# Interface variants of a minibinder against a DUF2147 domain-containing protein

Target, a bacterial DUF2147 domain-containing protein: MIKSALTLSLGLLSLAAHAQMSPVGLWRSIDDESKQPKAEIRISQNAAGGLSGVVERSLQNNPNTEPNCNLCTDDRKDKPKIGMEIIRGGQQSDGKAVWEGGKILDPENGKNYSLRLTPIDGGKKLEVRGFIGAPILGRTQTWIRVQ

Starting design, a 94-residue minibinder: SIPLSPKSNKRVKDILSQMGDFFDQEYVLKFLAEPELSKELKKLDDDPDNITIDNLKDLVKAMESALSKLKDQVPDDFIDFIKKIIDKLKEVLQ

This is the structural model for those sequences.
């Protein structure tokens, strides 16, 4: 009786522990130049399938960092970077593990970029491609799944 | 057509990424949306690790054509920037 219940519980925990081929979760961003952890971003999905990504915390210890997005030009102007929604929108492309049509904000320069998100490595990593115009002109960061 | 070496292919991608760091100004987007340039950029985007010499030649021609067409609609600083990008791409062809 007790052994059977534990087996079922372990099975459910095992399924929950597997990485998903989805951008939803908690992600650690890595700075392209320094290769150091930069921030933790939580990506969630609404009922319509659109994405929202919020900076939950900074992993950088630069005391000269401006805490507010003073270069933002929309509703985020002069708001704290911690807690800010930096990913807005995006939809999964035709059952592929690729999310497109969203935007990503860079709080350091206040600019929004077109966004492509691709879970890779069994969902343990996320390719985050920001671009203006054509994707070949963009740059890709790889974020690491925390949750 | 003859593929670029892996080193040259990476160099081309690095040069092109400099355009993506430029401003999201309306004239930049108009330049990138010129039909022949957009077509050549799409070819590279479809297979970015297998850029050929002919792809690069066609891209340079399309950039020159787009710049000539829009020269009176864009700032001189942008013209100078794009000319520098074209020169760097031509160096890869040598």

The site on the target comprised a largely hydrophobic loop, Ile132 to Leu137, and the adjoining strand residues Lys111 to Tyr113, Gly130, Phe131, Gly138 and Arg139. In the starting design, binder residues Leu16, Met19, Leu32 and Leu41 gathered around target Leu137. Binder Asp21 formed a salt bridge with target Arg139, binder Phe23 lay against target Lys111, and binder Asp45 met the target loop at Pro135 and Ile136.

All structures and effects on binding described here came from computation, not from experiment. Each step made one change to the template, meaning the best design up to that point.

## Binder positions along the hydrophobic loop

When introduced into the starting design, L32V greatly improved predicted binding. Position 32, in binder helix 2, touched target Leu137 with either side chain. With the shorter valine, new contacts appeared elsewhere: the backbone of binder Phe23 hydrogen-bonded to target Lys111, and binder Gln25 lay against Lys111 and hydrogen-bonded to the backbone of target Asn112. The smaller residue may have let helix 2 settle closer to the target. L32V was carried forward.

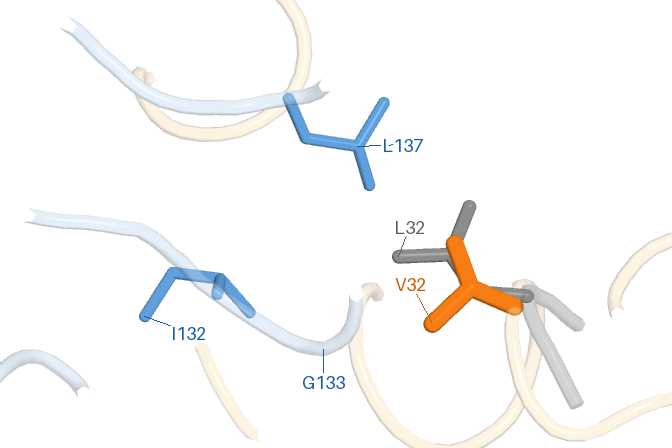
L32V, with the old side chain in gray, the new one in orange, and target Ile132, Gly133 and Leu137 in blue. Each close-up shows one of several predicted models, with close polar atoms joined by dashes; the text counts only contacts that most of the models share.

With P48L included, the binder was predicted to underperform the template. Pro48, in a binder loop, only grazed target Ile136. Leucine made fuller contact with that residue, but the hydrogen bond from binder Gln25 to target Asn112 disappeared. Proline restricts the backbone, and its effect on loop shape may have been worth more than the added hydrophobic contact. Pro48 was retained.

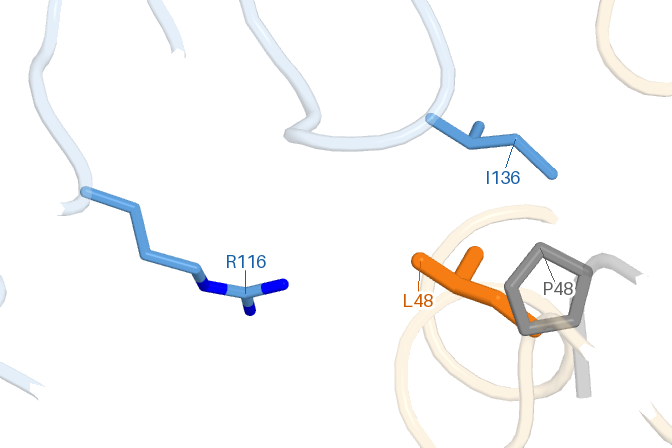
P48L, shown with target Arg116 and Ile136.

The assessment of G20L was a large predicted gain in affinity. Gly20, in binder helix 1, had no side chain and made only marginal contact with target Ile132 and Leu137. Leucine reached Tyr113, Phe131, Ile132, Gly138 and Arg139, where the target loop joins the strands. It probably filled a space that glycine left empty, and it also generally suits a helix better. Although binder Phe23 lost its packing against target Lys111, G20L joined L32V in the template.

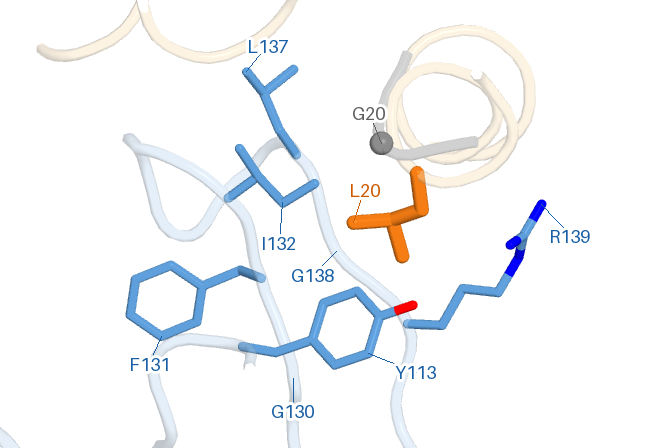
G20L among target Tyr113, Phe131, Ile132, Leu137, Gly138 and Arg139.

## The interface at Lys111 and Tyr113

In the case of F23P, predicted binding was essentially unaffected. Phe23, in the binder loop between helices 1 and 2, had offered a backbone hydrogen bond to target Lys111. Proline gave up that bond and only brushed the lysine, which suggested that the bond contributed little. The template stayed as it was.

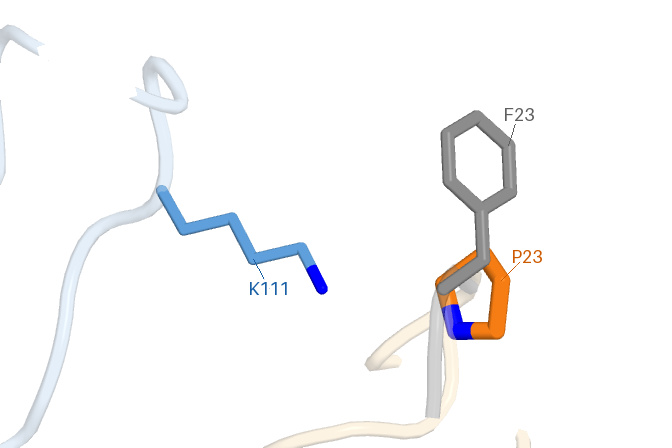
F23P beside target Lys111.

Applied to the template, F23V was computed to be neutral for binding. Valine likewise lost the backbone hydrogen bond and hardly reached target Lys111, and binder Met19 no longer rested on target Leu137. An aromatic ring thus appeared dispensable at position 23, but valine offered no advantage and was not adopted.

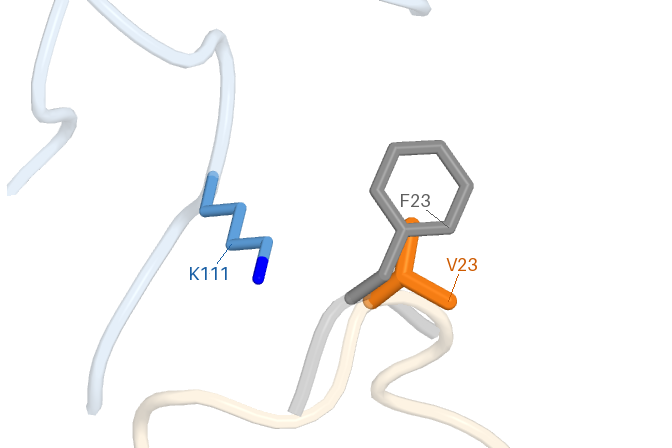
F23V beside target Lys111.

Once placed in the template, L20K severely impaired modelled binding. Lysine still touched target Tyr113, Ile132 and Arg139, but lacked leucine's contacts with Phe131 and Gly138. It also brought a positive charge close to Arg139, and the salt bridge between that arginine and binder Asp21 was lost. Charge repulsion and poorer hydrophobic packing probably both contributed. Leu20 was kept.

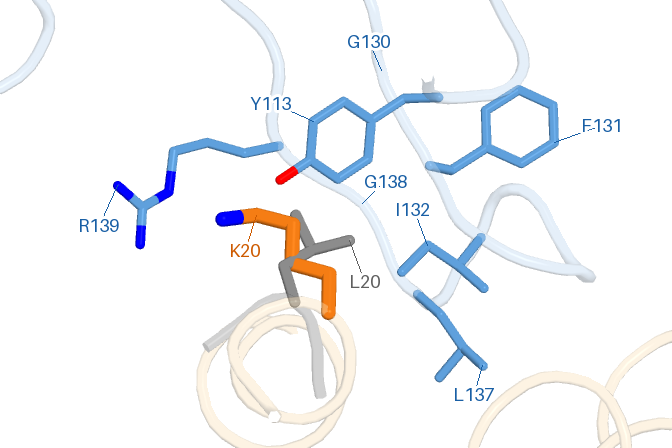
L20K, shown with target Tyr113, Phe131, Ile132, Gly138 and Arg139.

With Q25W in place, the binder was expected to track the template closely. Gln25, in binder helix 2, lay against target Lys111 and Ile132 and hydrogen-bonded to the Asn112 backbone. Tryptophan kept the packing and extended it to target Tyr113, but gave up the bond. Also lost were the contact of binder Met19 with target Leu137 and a backbone hydrogen bond from binder Phe22 to target Lys111. The added aromatic contact may have offset these losses. Gln25 remained in the template.

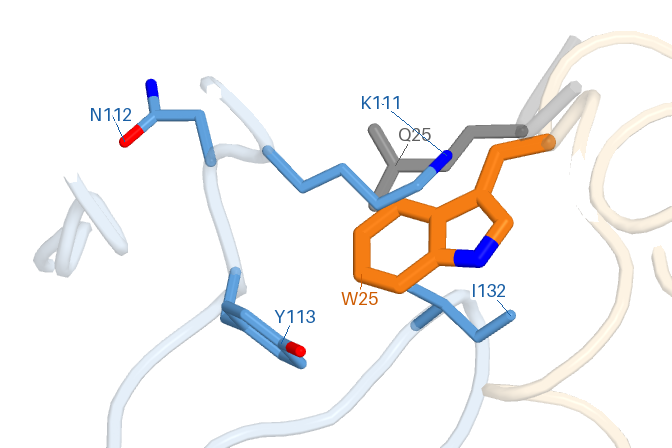
Q25W with target Lys111, Asn112, Tyr113 and Ile132.

## Helix contacts from Phe131 to Arg139

For D45I, the prediction was a large loss in affinity. Asp45, in binder helix 3, rested against target Pro135 and Ile136 and hydrogen-bonded to the Ile136 backbone. Isoleucine, whose side chain cannot form that bond, touched Ala134 and Ile136. Elsewhere, binder Ser17, Val28 and Leu41 lost contact with target Arg139, Ile132 and Ala134, respectively. Such scattered losses suggested that the bulky, branched side chain disturbed how the target loop sat on the binder. The change was dropped.

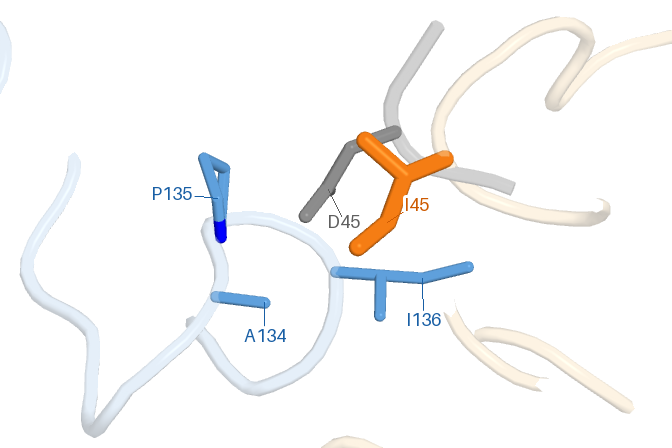
D45I next to target Ala134, Pro135 and Ile136.

As for V32M, computed binding suffered badly. Where valine touched only target Leu137, methionine also reached Ile132, Gly133 and Ala134. In helix 1, however, binder Leu16 came away from target Ile136 and Leu137, and binder Ser17 from target Arg139. Together with the poorer showing of the original leucine, this suggested that a longer side chain here hindered the fit of neighboring residues, even when it made more contacts itself. Val32 stayed.

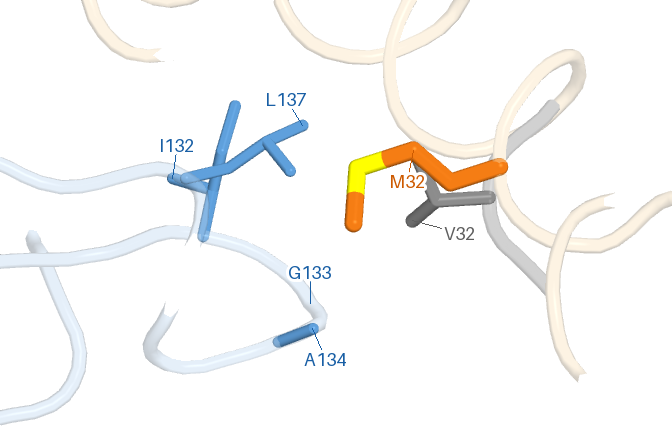
V32M against target Ile132, Gly133, Ala134 and Leu137.

Made in the same template, L20F strongly disfavored predicted binding. Phenylalanine preserved the contacts with target Tyr113, Phe131, Gly138 and Arg139, but exchanged Ile132 for Gly130, and binder Ser17 lost its packing against Arg139. Hydrophobicity alone was apparently insufficient, and the rigid, flat ring probably fitted this space less well than leucine did. The template again kept Leu20.

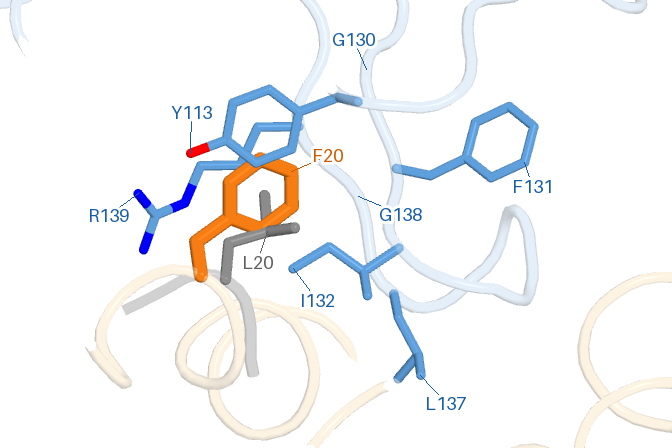
L20F among target Tyr113, Gly130, Phe131, Ile132, Gly138 and Arg139.

When introduced into the binder, M19F improved predicted binding. Both the old and the new side chain at this helix 1 position lay against target Leu137, and binder Phe23 regained its packing against target Lys111. The contacts alone did not clearly explain the gain, although a rigid ring may have given Leu137 a firmer surface than flexible methionine did. M19F was carried forward with L32V and G20L.

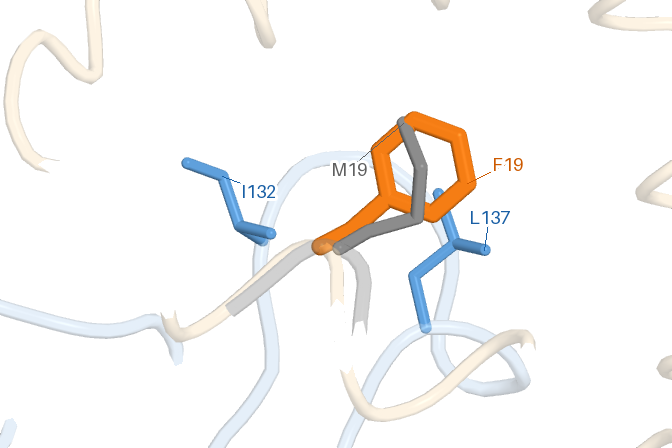
M19F near target Ile132 and Leu137.

## The two flanks of the site, at Lys111 and Ile136

Carrying Q25Y, the binder was predicted to bind less well than the template. Tyrosine maintained glutamine's contacts with target Lys111 and Ile132 but not the hydrogen bond to the Asn112 backbone, and binder Phe23 ceased to pack against Lys111. Unlike tryptophan in the earlier template, tyrosine gained no contact with target Tyr113, so the lost bond may have gone uncompensated. Gln25 was retained.

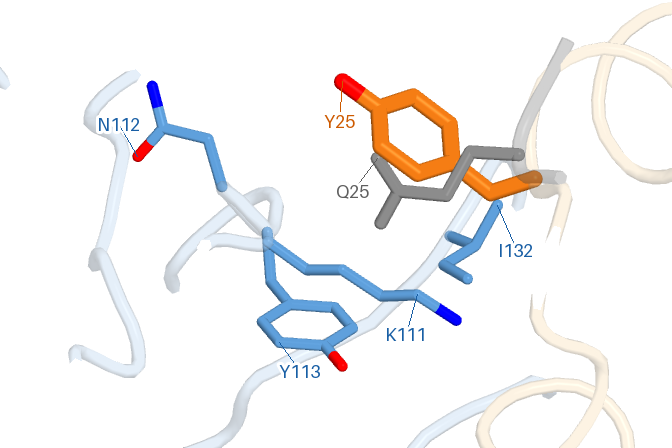
Q25Y with target Lys111, Asn112, Tyr113 and Ile132.

The reading on D45A was no real difference in predicted affinity. Alanine still touched target Pro135, but lost both the packing and the backbone hydrogen bond that aspartate made with Ile136. That bond therefore seemed inessential, and the earlier penalty for isoleucine more likely arose from its shape or bulk, although the two changes were made in different templates. Asp45 was left in place.

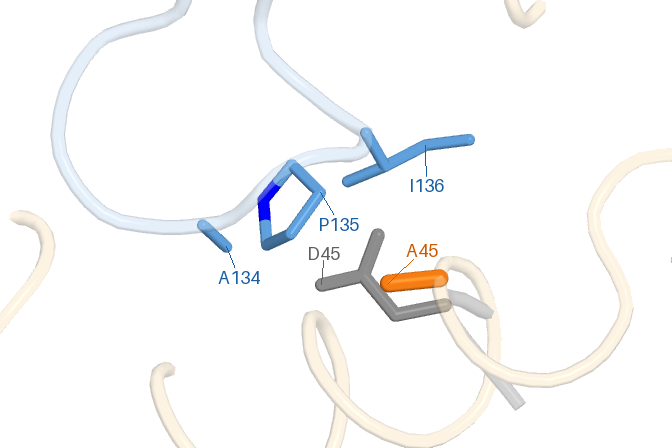
D45A next to target Ala134, Pro135 and Ile136.

In the case of L16H, modelled binding weakened. Histidine touched target Ile136 and Leu137 from binder helix 1, as leucine had, and binder Leu20 even gained a contact with Leu137. The pattern of contacts thus did not account for the decline. A plausible cause was the cost of burying a polar ring against purely aliphatic side chains. Leu16 was kept.

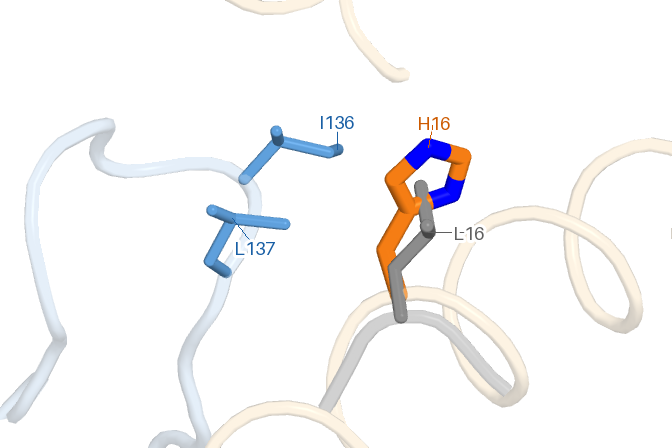
L16H facing target Ile136 and Leu137.

Applied to the template, F23I neither favored nor disfavored predicted binding. Isoleucine preserved the backbone hydrogen bond to target Lys111 but lost the packing that phenylalanine made against it. This agreed with the proline and valine variants in suggesting that the side chain at this loop position mattered little. The change was not carried forward.

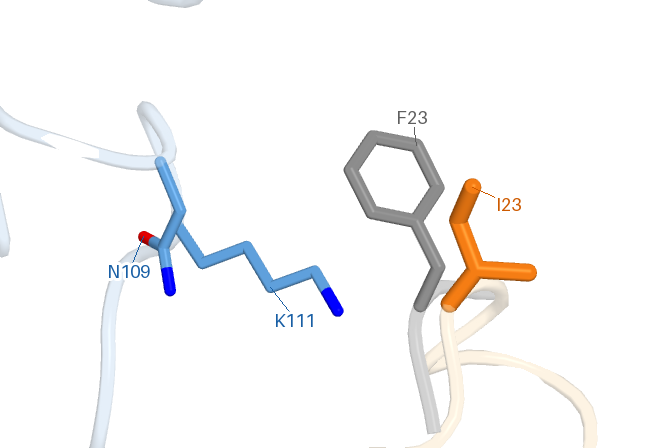
F23I with target Asn109 and Lys111.

On introduction into the binder, F23Y had no appreciable effect on computed binding. Tyrosine reproduced both the backbone hydrogen bond and the packing with target Lys111, and its added hydroxyl group found no new partner on the target. Phe23 remained.

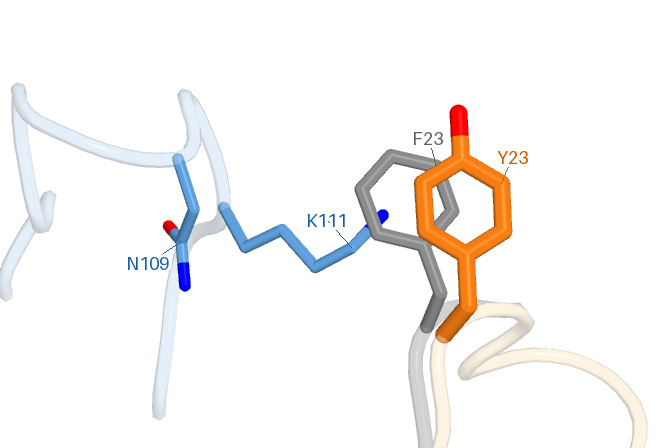
F23Y with target Asn109 and Lys111.

## The whole interface

The best design of the series combined M19F, G20L and L32V. Its predicted binding was far better than that of the starting design, and its interface was modelled with confidence.

Final design: SIPLSPKSNKRVKDILSQFLDFFDQEYVLKFVAEPELSKELKKLDDDPDNITIDNLKDLVKAMESALSKLKDQVPDDFIDFIKKIIDKLKEVLQ

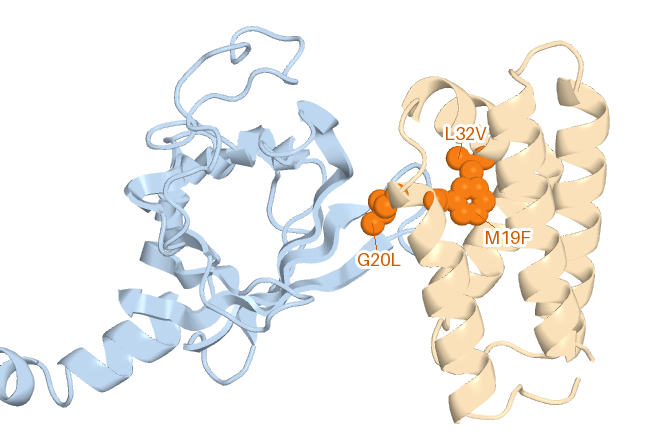
The final complex, with the target in pale blue, the binder in pale orange and the side chains that differ from the start as orange spheres.

The predictions favored a closely fitted hydrophobic surface around the target loop. Binder Leu16, Phe19, Val32 and Leu41 surrounded target Leu137, binder Val28 and Leu29 covered target Ile132, and binder Leu16 and Leu44 met target Ile136. The strongest preferences were for leucine at position 20, reaching the junction of loop and strands, and for the compact valine at position 32. Phenylalanine was preferred to methionine at position 19, and leucine to histidine at position 16.

Polar contacts bordered this core. Binder Ser17 and Asp21 engaged target Arg139, though neither was varied. Position 25 was served by glutamine, bonded to the backbone of target Asn112, and about equally by tryptophan. Position 45 accepted aspartate or alanine, and position 23 tolerated every residue tried.

The predictions argued against glycine, a positive charge or an aromatic ring at position 20, longer side chains at position 32, and isoleucine at position 45. Less strongly, they disfavored histidine at position 16, tyrosine at position 25 and leucine in place of Pro48. Overall, they favored side chains that fitted the available space and preserved neighboring contacts over those that simply touched more of the target.